Engineer: The target is an MPN domain-containing protein from unclassified Opitutaceae, possibly just one domain of it.

Target sequence: MRIYEIKLTYNLIQSGPAEALNCAAKVVAYMQGAFDAYPEQEMCYLICLNRKLKPTARIMITLGTQSASLLTPREFYRAAIAASASTVIAVHNHPSGHPGPSHADIQVTRQLRECGRILDIPLEDHIVIGTKEDDPLGLGYFSFREQGLI

Starting minibinder: RRTIEQFAAIGRDRIIARLGGPAVDSIALIFQPMPSDPQGRGQLRILIYVDAPELSDAFIRRALAEIGDDLQRRIDAN

Modelled complex:
């Protein structure tokens, strides 16, 4: 197995008006368009926040084959530490449009919460993005925090 | 105007299109943002794990360099 590297340099992109992401609806608005390139694929993002809960980075977490997204605490917090996040939010989509979390989603969320507690980089929320049409509740997303699961 | 995440998605697709053929036994990509420098510029490091005994190192390096240079030009023009 051989390992290669591409390095890209960019100016830090300011997310829109520096609005604090202090509820799930604001996070969903902030994520508008982030899943548009491959709507049939499950994608995971890390949102890095400062102490005022304003976003400082939005990072795609990808590991594995061409069609798979894999969320692991190791790669999630590697990116969070590298970006100097004070707190973090995890966001992924369900291509089916049904935002209800799987057993795997629940398990990884518990792992991310525990890792964040140890690293002093708290997980503020984990949000699953679907569509209003396919969500039985008509909301179009699932927030672990709003549903009391973290 | 594109975000760095959208450029990363473009990079992923181009790498897989160039190196996802039958001569490649496996490929994996890891996207690692790096700390910003004092001028506030970020770095994105893409690690590409390739198992392709039939492809030369020179071929893979050239393909990745071409992709990286094009991505950097697009980022700079953004």
């Amino acid at each position: 197995m051989r390992i290669y590297e591409i390095k890209l340099t960019y100016n830090l992109i300011q997310s829109g008006p520096a609005e604090a992401l202090n509820c799930a609806a604001k996070v969903v608005a902030y994520m508008q368009g982030a899943f548009d390139a491959y709507p049939e694929q499950e994608m995971c993002y890390l949102i890095c926040l400062n102490r005022k809960l304003k976003p400082t980075a939005r990072i795609m977490i990808t590991l594995g084959t061409q069609s798979a997204s894999l969320l692991t605490p190791r790669e999630f917090y590697r990116a969070a530490i590298a970006a100097s996040a004070s707190t973090v939010i995890a966001v992924h989509n369900h291509p089916s449009g049904h935002p209800g979390p799987s057993h795997a989603d629940i398990q990884v969320t518990r792992q991310l919460r525990e890792c964040g507690r140890i690293l002093d980089i708290p997980l503020e929320d984990h949000i699953v993005i679907g569509t209003k049409e396919d969500d039985p509740l008509g909301l179009g997303y699932f927030s672990f925090r709003e549903q009391g699961l973290i | 105007r594109r975000t760095i995440e959208q450029f990363a998605a473009i990079g992923r697709d181009r790498i897989i299109a160039r190196l996802g053929g039958p001569a490649v036994d496996s490929i994996a990509l890891i996207f690692q943002p790096m700390p910003s420098d004092p001028q506030g510029r970020g770095q994105l490091r893409i690690l590409i794990y390739v198992d392709a005994p039939e492809l030369s190192d020179a071929f893979i390096r050239r393909a990745l360099a071409e992709i990286g240079d094009d991505l950097q030009r697009r980022i700079d023009a953004n």

Analyst: Every structure and binding effect here is a computed prediction, not a measurement.

Engineer: Judge the binder's E5S mutant: does predicted binding drop?

Analyst: No, it holds steady. In the first helix, glutamate rests against target Y45, while serine hydrogen-bonds to target R58 instead. The exchange appears even, and the starting design remains the parent.

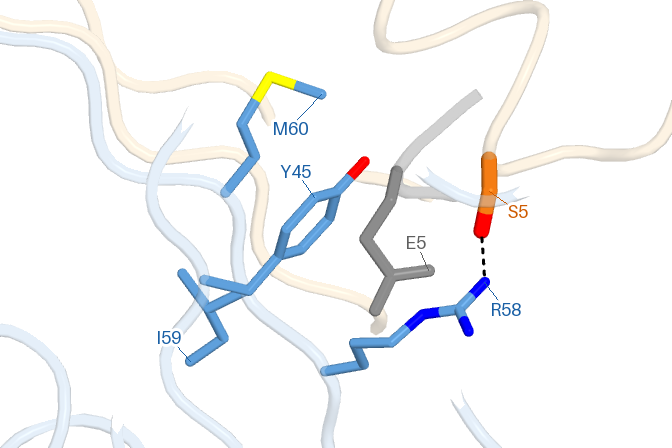
E5S near target Y45 and R58, with the old side chain gray, the new one orange and target residues blue. Throughout, dashed lines are the polar contacts of just the one model drawn; only those that persist from model to model count as bonds in the text.

Engineer: Does Y49M leave predicted affinity intact?

Analyst: Yes, it is intact. On the binder's second strand, methionine keeps tyrosine's contacts with target M1 and I3 and adds A82 as the pose shifts. The aromatic ring seems dispensable, but the parent stays.

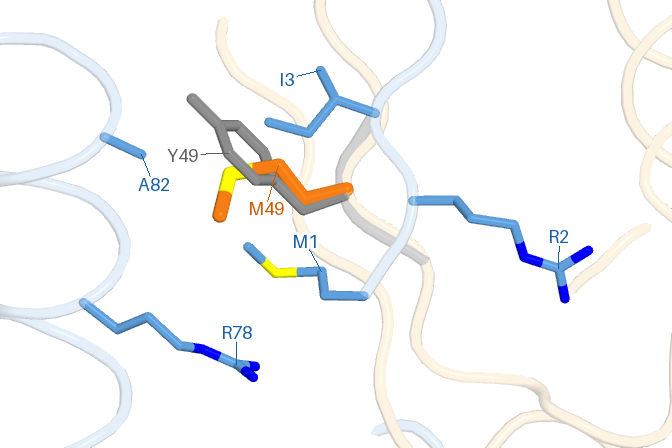
Y49M near target M1, I3 and A82, with the old binder laid onto the new pose.

Engineer: Report the expected outcome of G68F against the parent.

Analyst: Likely impaired. This glycine in the second helix only grazes target I6 and L8. With phenylalanine, no reliable binding arrangement emerges, perhaps because the ring has too little room. It is discarded.

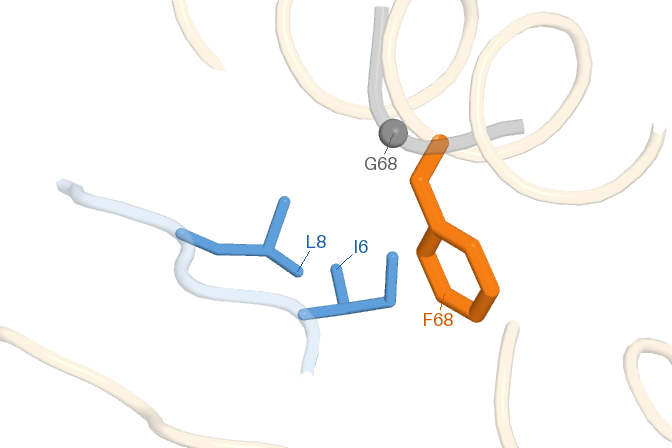
G68F beside target I6 and L8.

Engineer: Is binding expected to fall with S36R?

Analyst: No, it stays level. The loop serine brushes target L12, and arginine finds no lasting partner, so the position seems peripheral. The parent is unchanged.

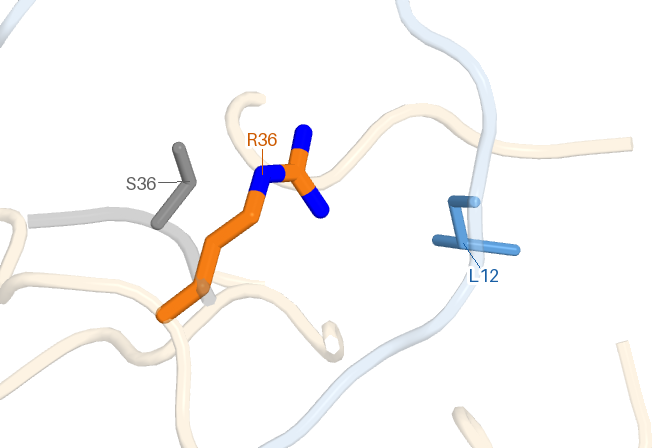
S36R near target L12.

Engineer: Does predicted affinity survive D13F?

Analyst: No, it drops. From the first helix, aspartate lies against target Y38 and hydrogen-bonds to it. Phenylalanine cannot make that bond, which may be why the mutant has no dependable placement. It is set aside.

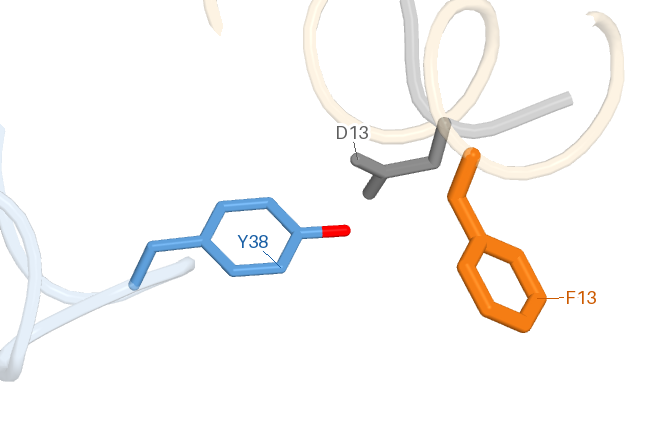
D13F near target Y38, laid onto the earlier design's pose.

Engineer: What is the forecast for R12T?

Analyst: Probably weaker binding, with an uncertain docking, so the parent stands. This first-helix arginine hydrogen-bonds to target Q41. Y49M and S36R lose that bond harmlessly, so threonine's shortcoming may be its reach in general.

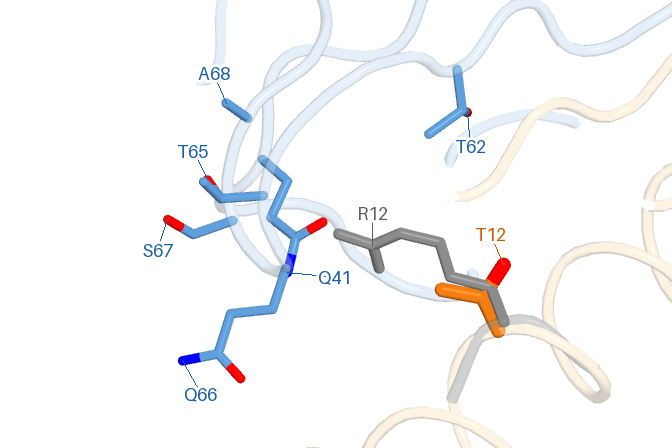
R12T near target Q41, T62 and Q66, laid onto the earlier design's pose.

Engineer: Judge G68A: does modelled binding decline?

Analyst: No, it holds. Alanine turns glycine's faint touch into real contact with target I6, though binder I48 loses contact with target E5. Apparently a methyl fits where a ring does not. The parent keeps glycine.

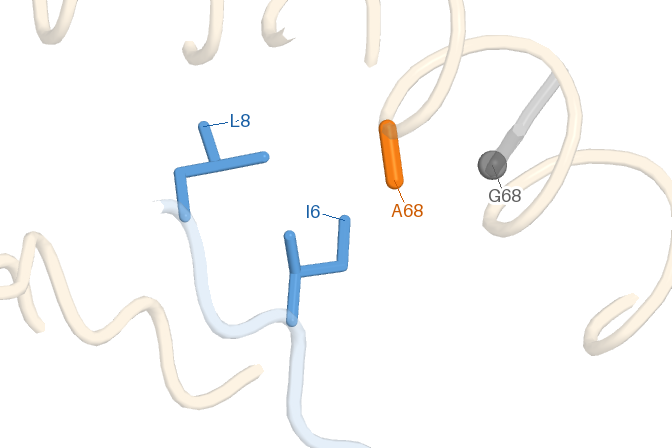
G68A beside target I6 and L8.

Engineer: Is expected affinity preserved with L29F?

Analyst: Yes. On the first strand, leucine skims target T62 and L63, whereas phenylalanine leans on G64. The extra bulk brings no clear benefit and is not adopted.

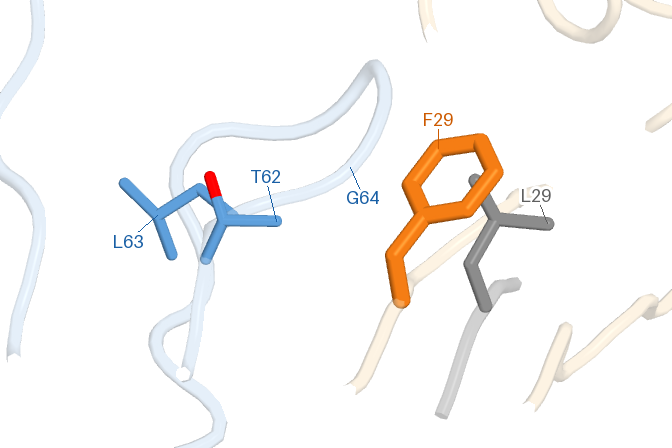
L29F near target T62, L63 and G64.

Engineer: Report the expected outcome of P33D.

Analyst: Likely much improved, and it becomes the parent. The first-strand proline sits against target I59 and A79. Aspartate instead hydrogen-bonds to target Y10 and forms both a salt bridge and a backbone hydrogen bond with R58. Proline lacks a backbone NH, so replacing it may help the strand pair with the target, although the new charge could also contribute.

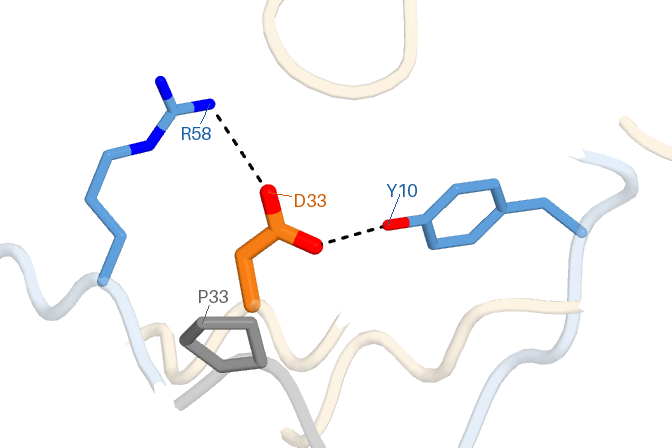
P33D near target Y10 and R58, with the old binder laid onto the new pose.

Engineer: Does L44Y lower predicted binding?

Analyst: Yes, it drops. Tyrosine retains the second strand's backbone bond to target L8 but loses leucine's side-chain contact with it. Binder L29 also loses its backbone bond to target T62. The larger ring probably fits poorly, so leucine stays.

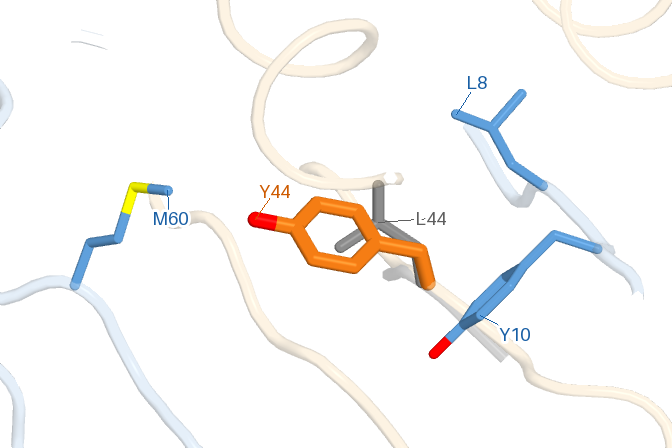
L44Y near target L8, Y10 and M60.

Engineer: Does D37T leave computed affinity intact?

Analyst: Yes. Neither aspartate nor threonine in this loop engages the target consistently, which plausibly explains the indifference. The P33D parent continues.

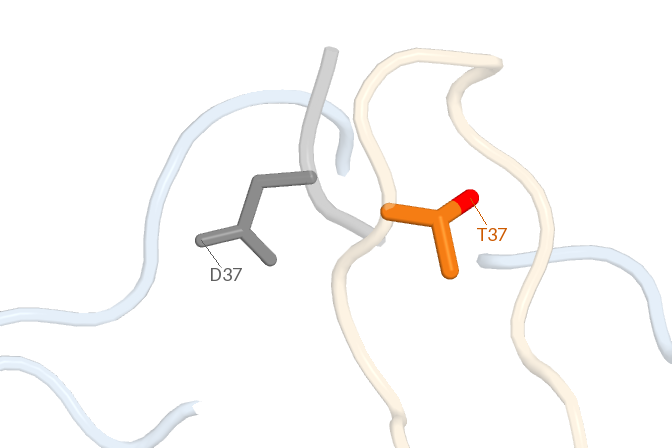
D37T, with the old binder laid onto the new pose and no target residue close enough to draw.

Engineer: How is Q72K expected to compare with the parent?

Analyst: Far worse, and it is dropped. From the second helix, glutamine lies along target L8 and hydrogen-bonds to the T9 backbone. Lysine loses that bond and hardly reaches L8, and binder R41 loses its own bond to T9. Glutamine's amide can both donate and accept hydrogen bonds, which may suit an exposed backbone better than a charged amine.

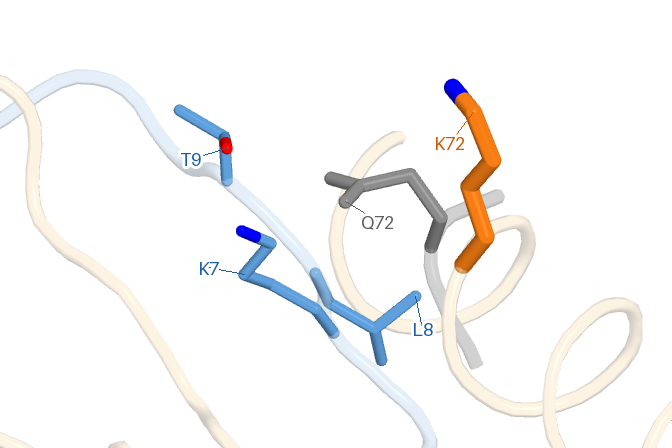
Q72K near target K7, L8 and T9.

Engineer: Judge I60V: does predicted binding suffer?

Analyst: No, it is steady. Both side chains contact target Y4 from the second helix, so the smaller hydrophobe seems sufficient. The parent keeps isoleucine.

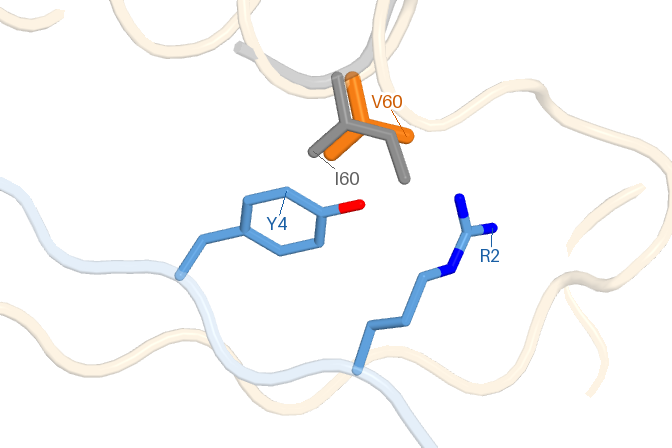
I60V near target R2 and Y4.

Engineer: Does modelled affinity hold with I30L?

Analyst: No, it falls, so isoleucine remains. Leucine makes firmer contact with target I59 and adds A79, where isoleucine only brushes I59 and M60. Yet neighbouring binder L29 loses its backbone bond to target T62. Beta-branched isoleucine favors strands, and may support that pairing better.

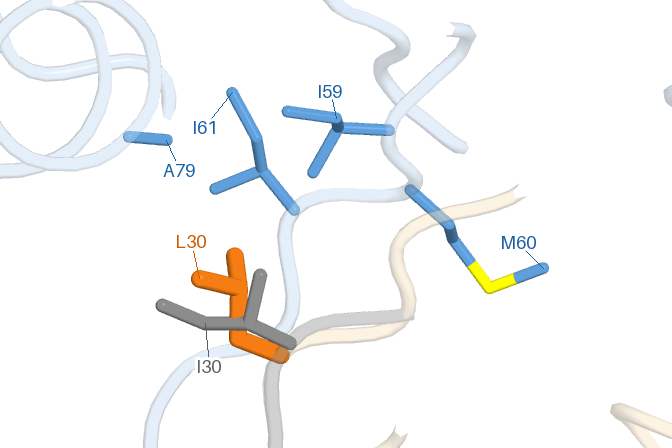
I30L near target I59, M60 and A79.

Engineer: Give the expected result of L47F.

Analyst: Likely comparable, leaving the parent in place. Either side chain meets target E5 from the second strand. Binder D33 loses its salt bridge to target R58, hinting that this charge pair is not essential.

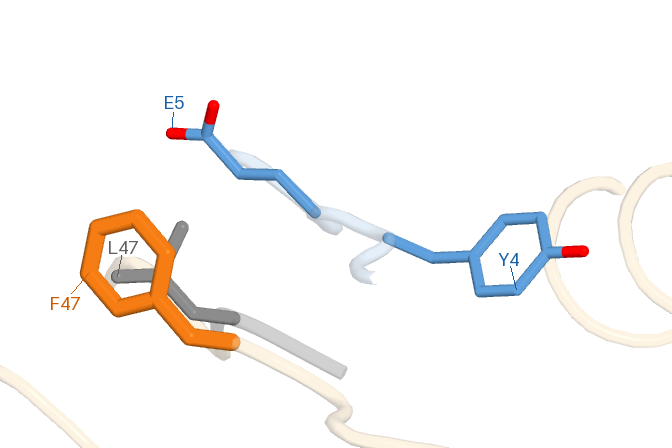
L47F near target Y4 and E5.

Engineer: Does predicted binding drop with the binder's E5D substitution?

Analyst: No, it climbs, making P33D/E5D the parent. By now the glutamate touches target R58 and forms a salt bridge with it. Aspartate keeps the bridge and nestles against target A34. Serine gave no gain in the starting design, so shortness and negative charge may work together, though the backgrounds differ.

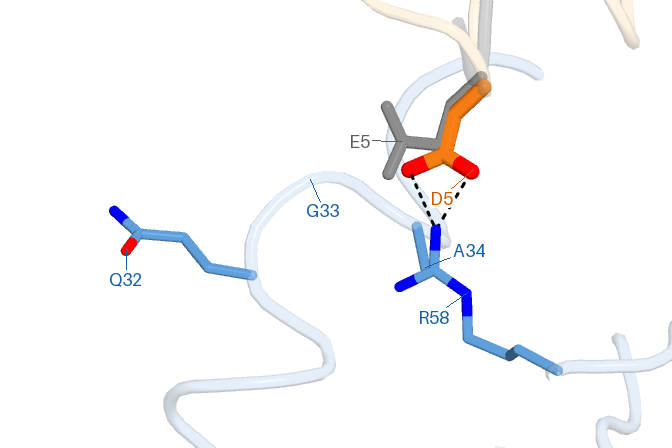
E5D near target A34 and R58.

Engineer: Does D25V leave expected affinity intact?

Analyst: It actually rises greatly, and the substitution is kept. The first-strand aspartate has no stable partner, while valine contacts target M1 and makes a backbone bond with G64. The strand slides by two residues: binder I27 now pairs with target T62 rather than G64, and binder L29 with target M60 rather than T62. Binder S26 also gains a hydrogen bond to target R78. Valine's hydrophobicity and strand preference plausibly favor this longer pairing.

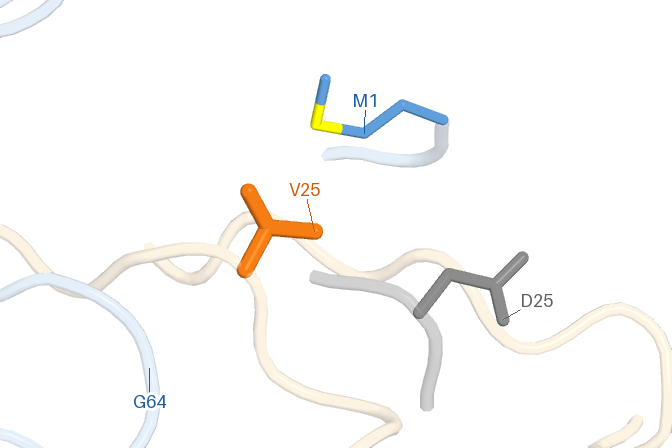
D25V near target M1 and G64, with the old binder laid onto the new pose.

Engineer: Which design comes out best overall?

Analyst: E5D/D25V/P33D, predicted to bind far better than the start, with a confidently modelled interface.

Final sequence: RRTIDQFAAIGRDRIIARLGGPAVVSIALIFQDMPSDPQGRGQLRILIYVDAPELSDAFIRRALAEIGDDLQRRIDAN

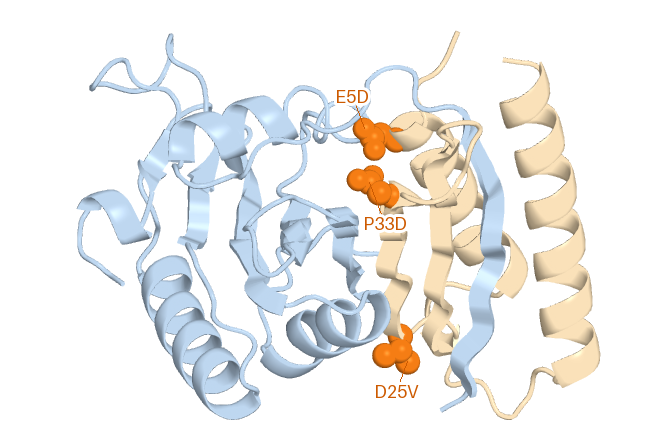
The whole final complex, with the target pale blue, the binder pale orange and the side chains that differ from the start as orange spheres.

Engineer: What does this target want from a binder?

Analyst: The predictions favor backbone pairing along two target segments. Binder positions 25, 27, 29, 31 and 33 follow target G64 back to T56, preferring valine at 25, isoleucine at 30 and aspartate over proline at 33. D33 ends up paired with target T56, so its backbone may matter more than its charge. Binder positions 42 to 50 follow target Y10 back to R2, with hydrophobic L44, I46 and I48 covering target L8, I6 and Y4.

In the binder's helices, they favor a short acid at 5 for target R58, arginine at 12 and aspartate at 13 for target Y38, and glutamine at 72 for the target T9 backbone. Position 60 accepts isoleucine or valine, and 68 glycine or alanine. They disfavor aromatic replacements at 13, 44 and 68, threonine at 12, leucine at 30 and especially lysine at 72.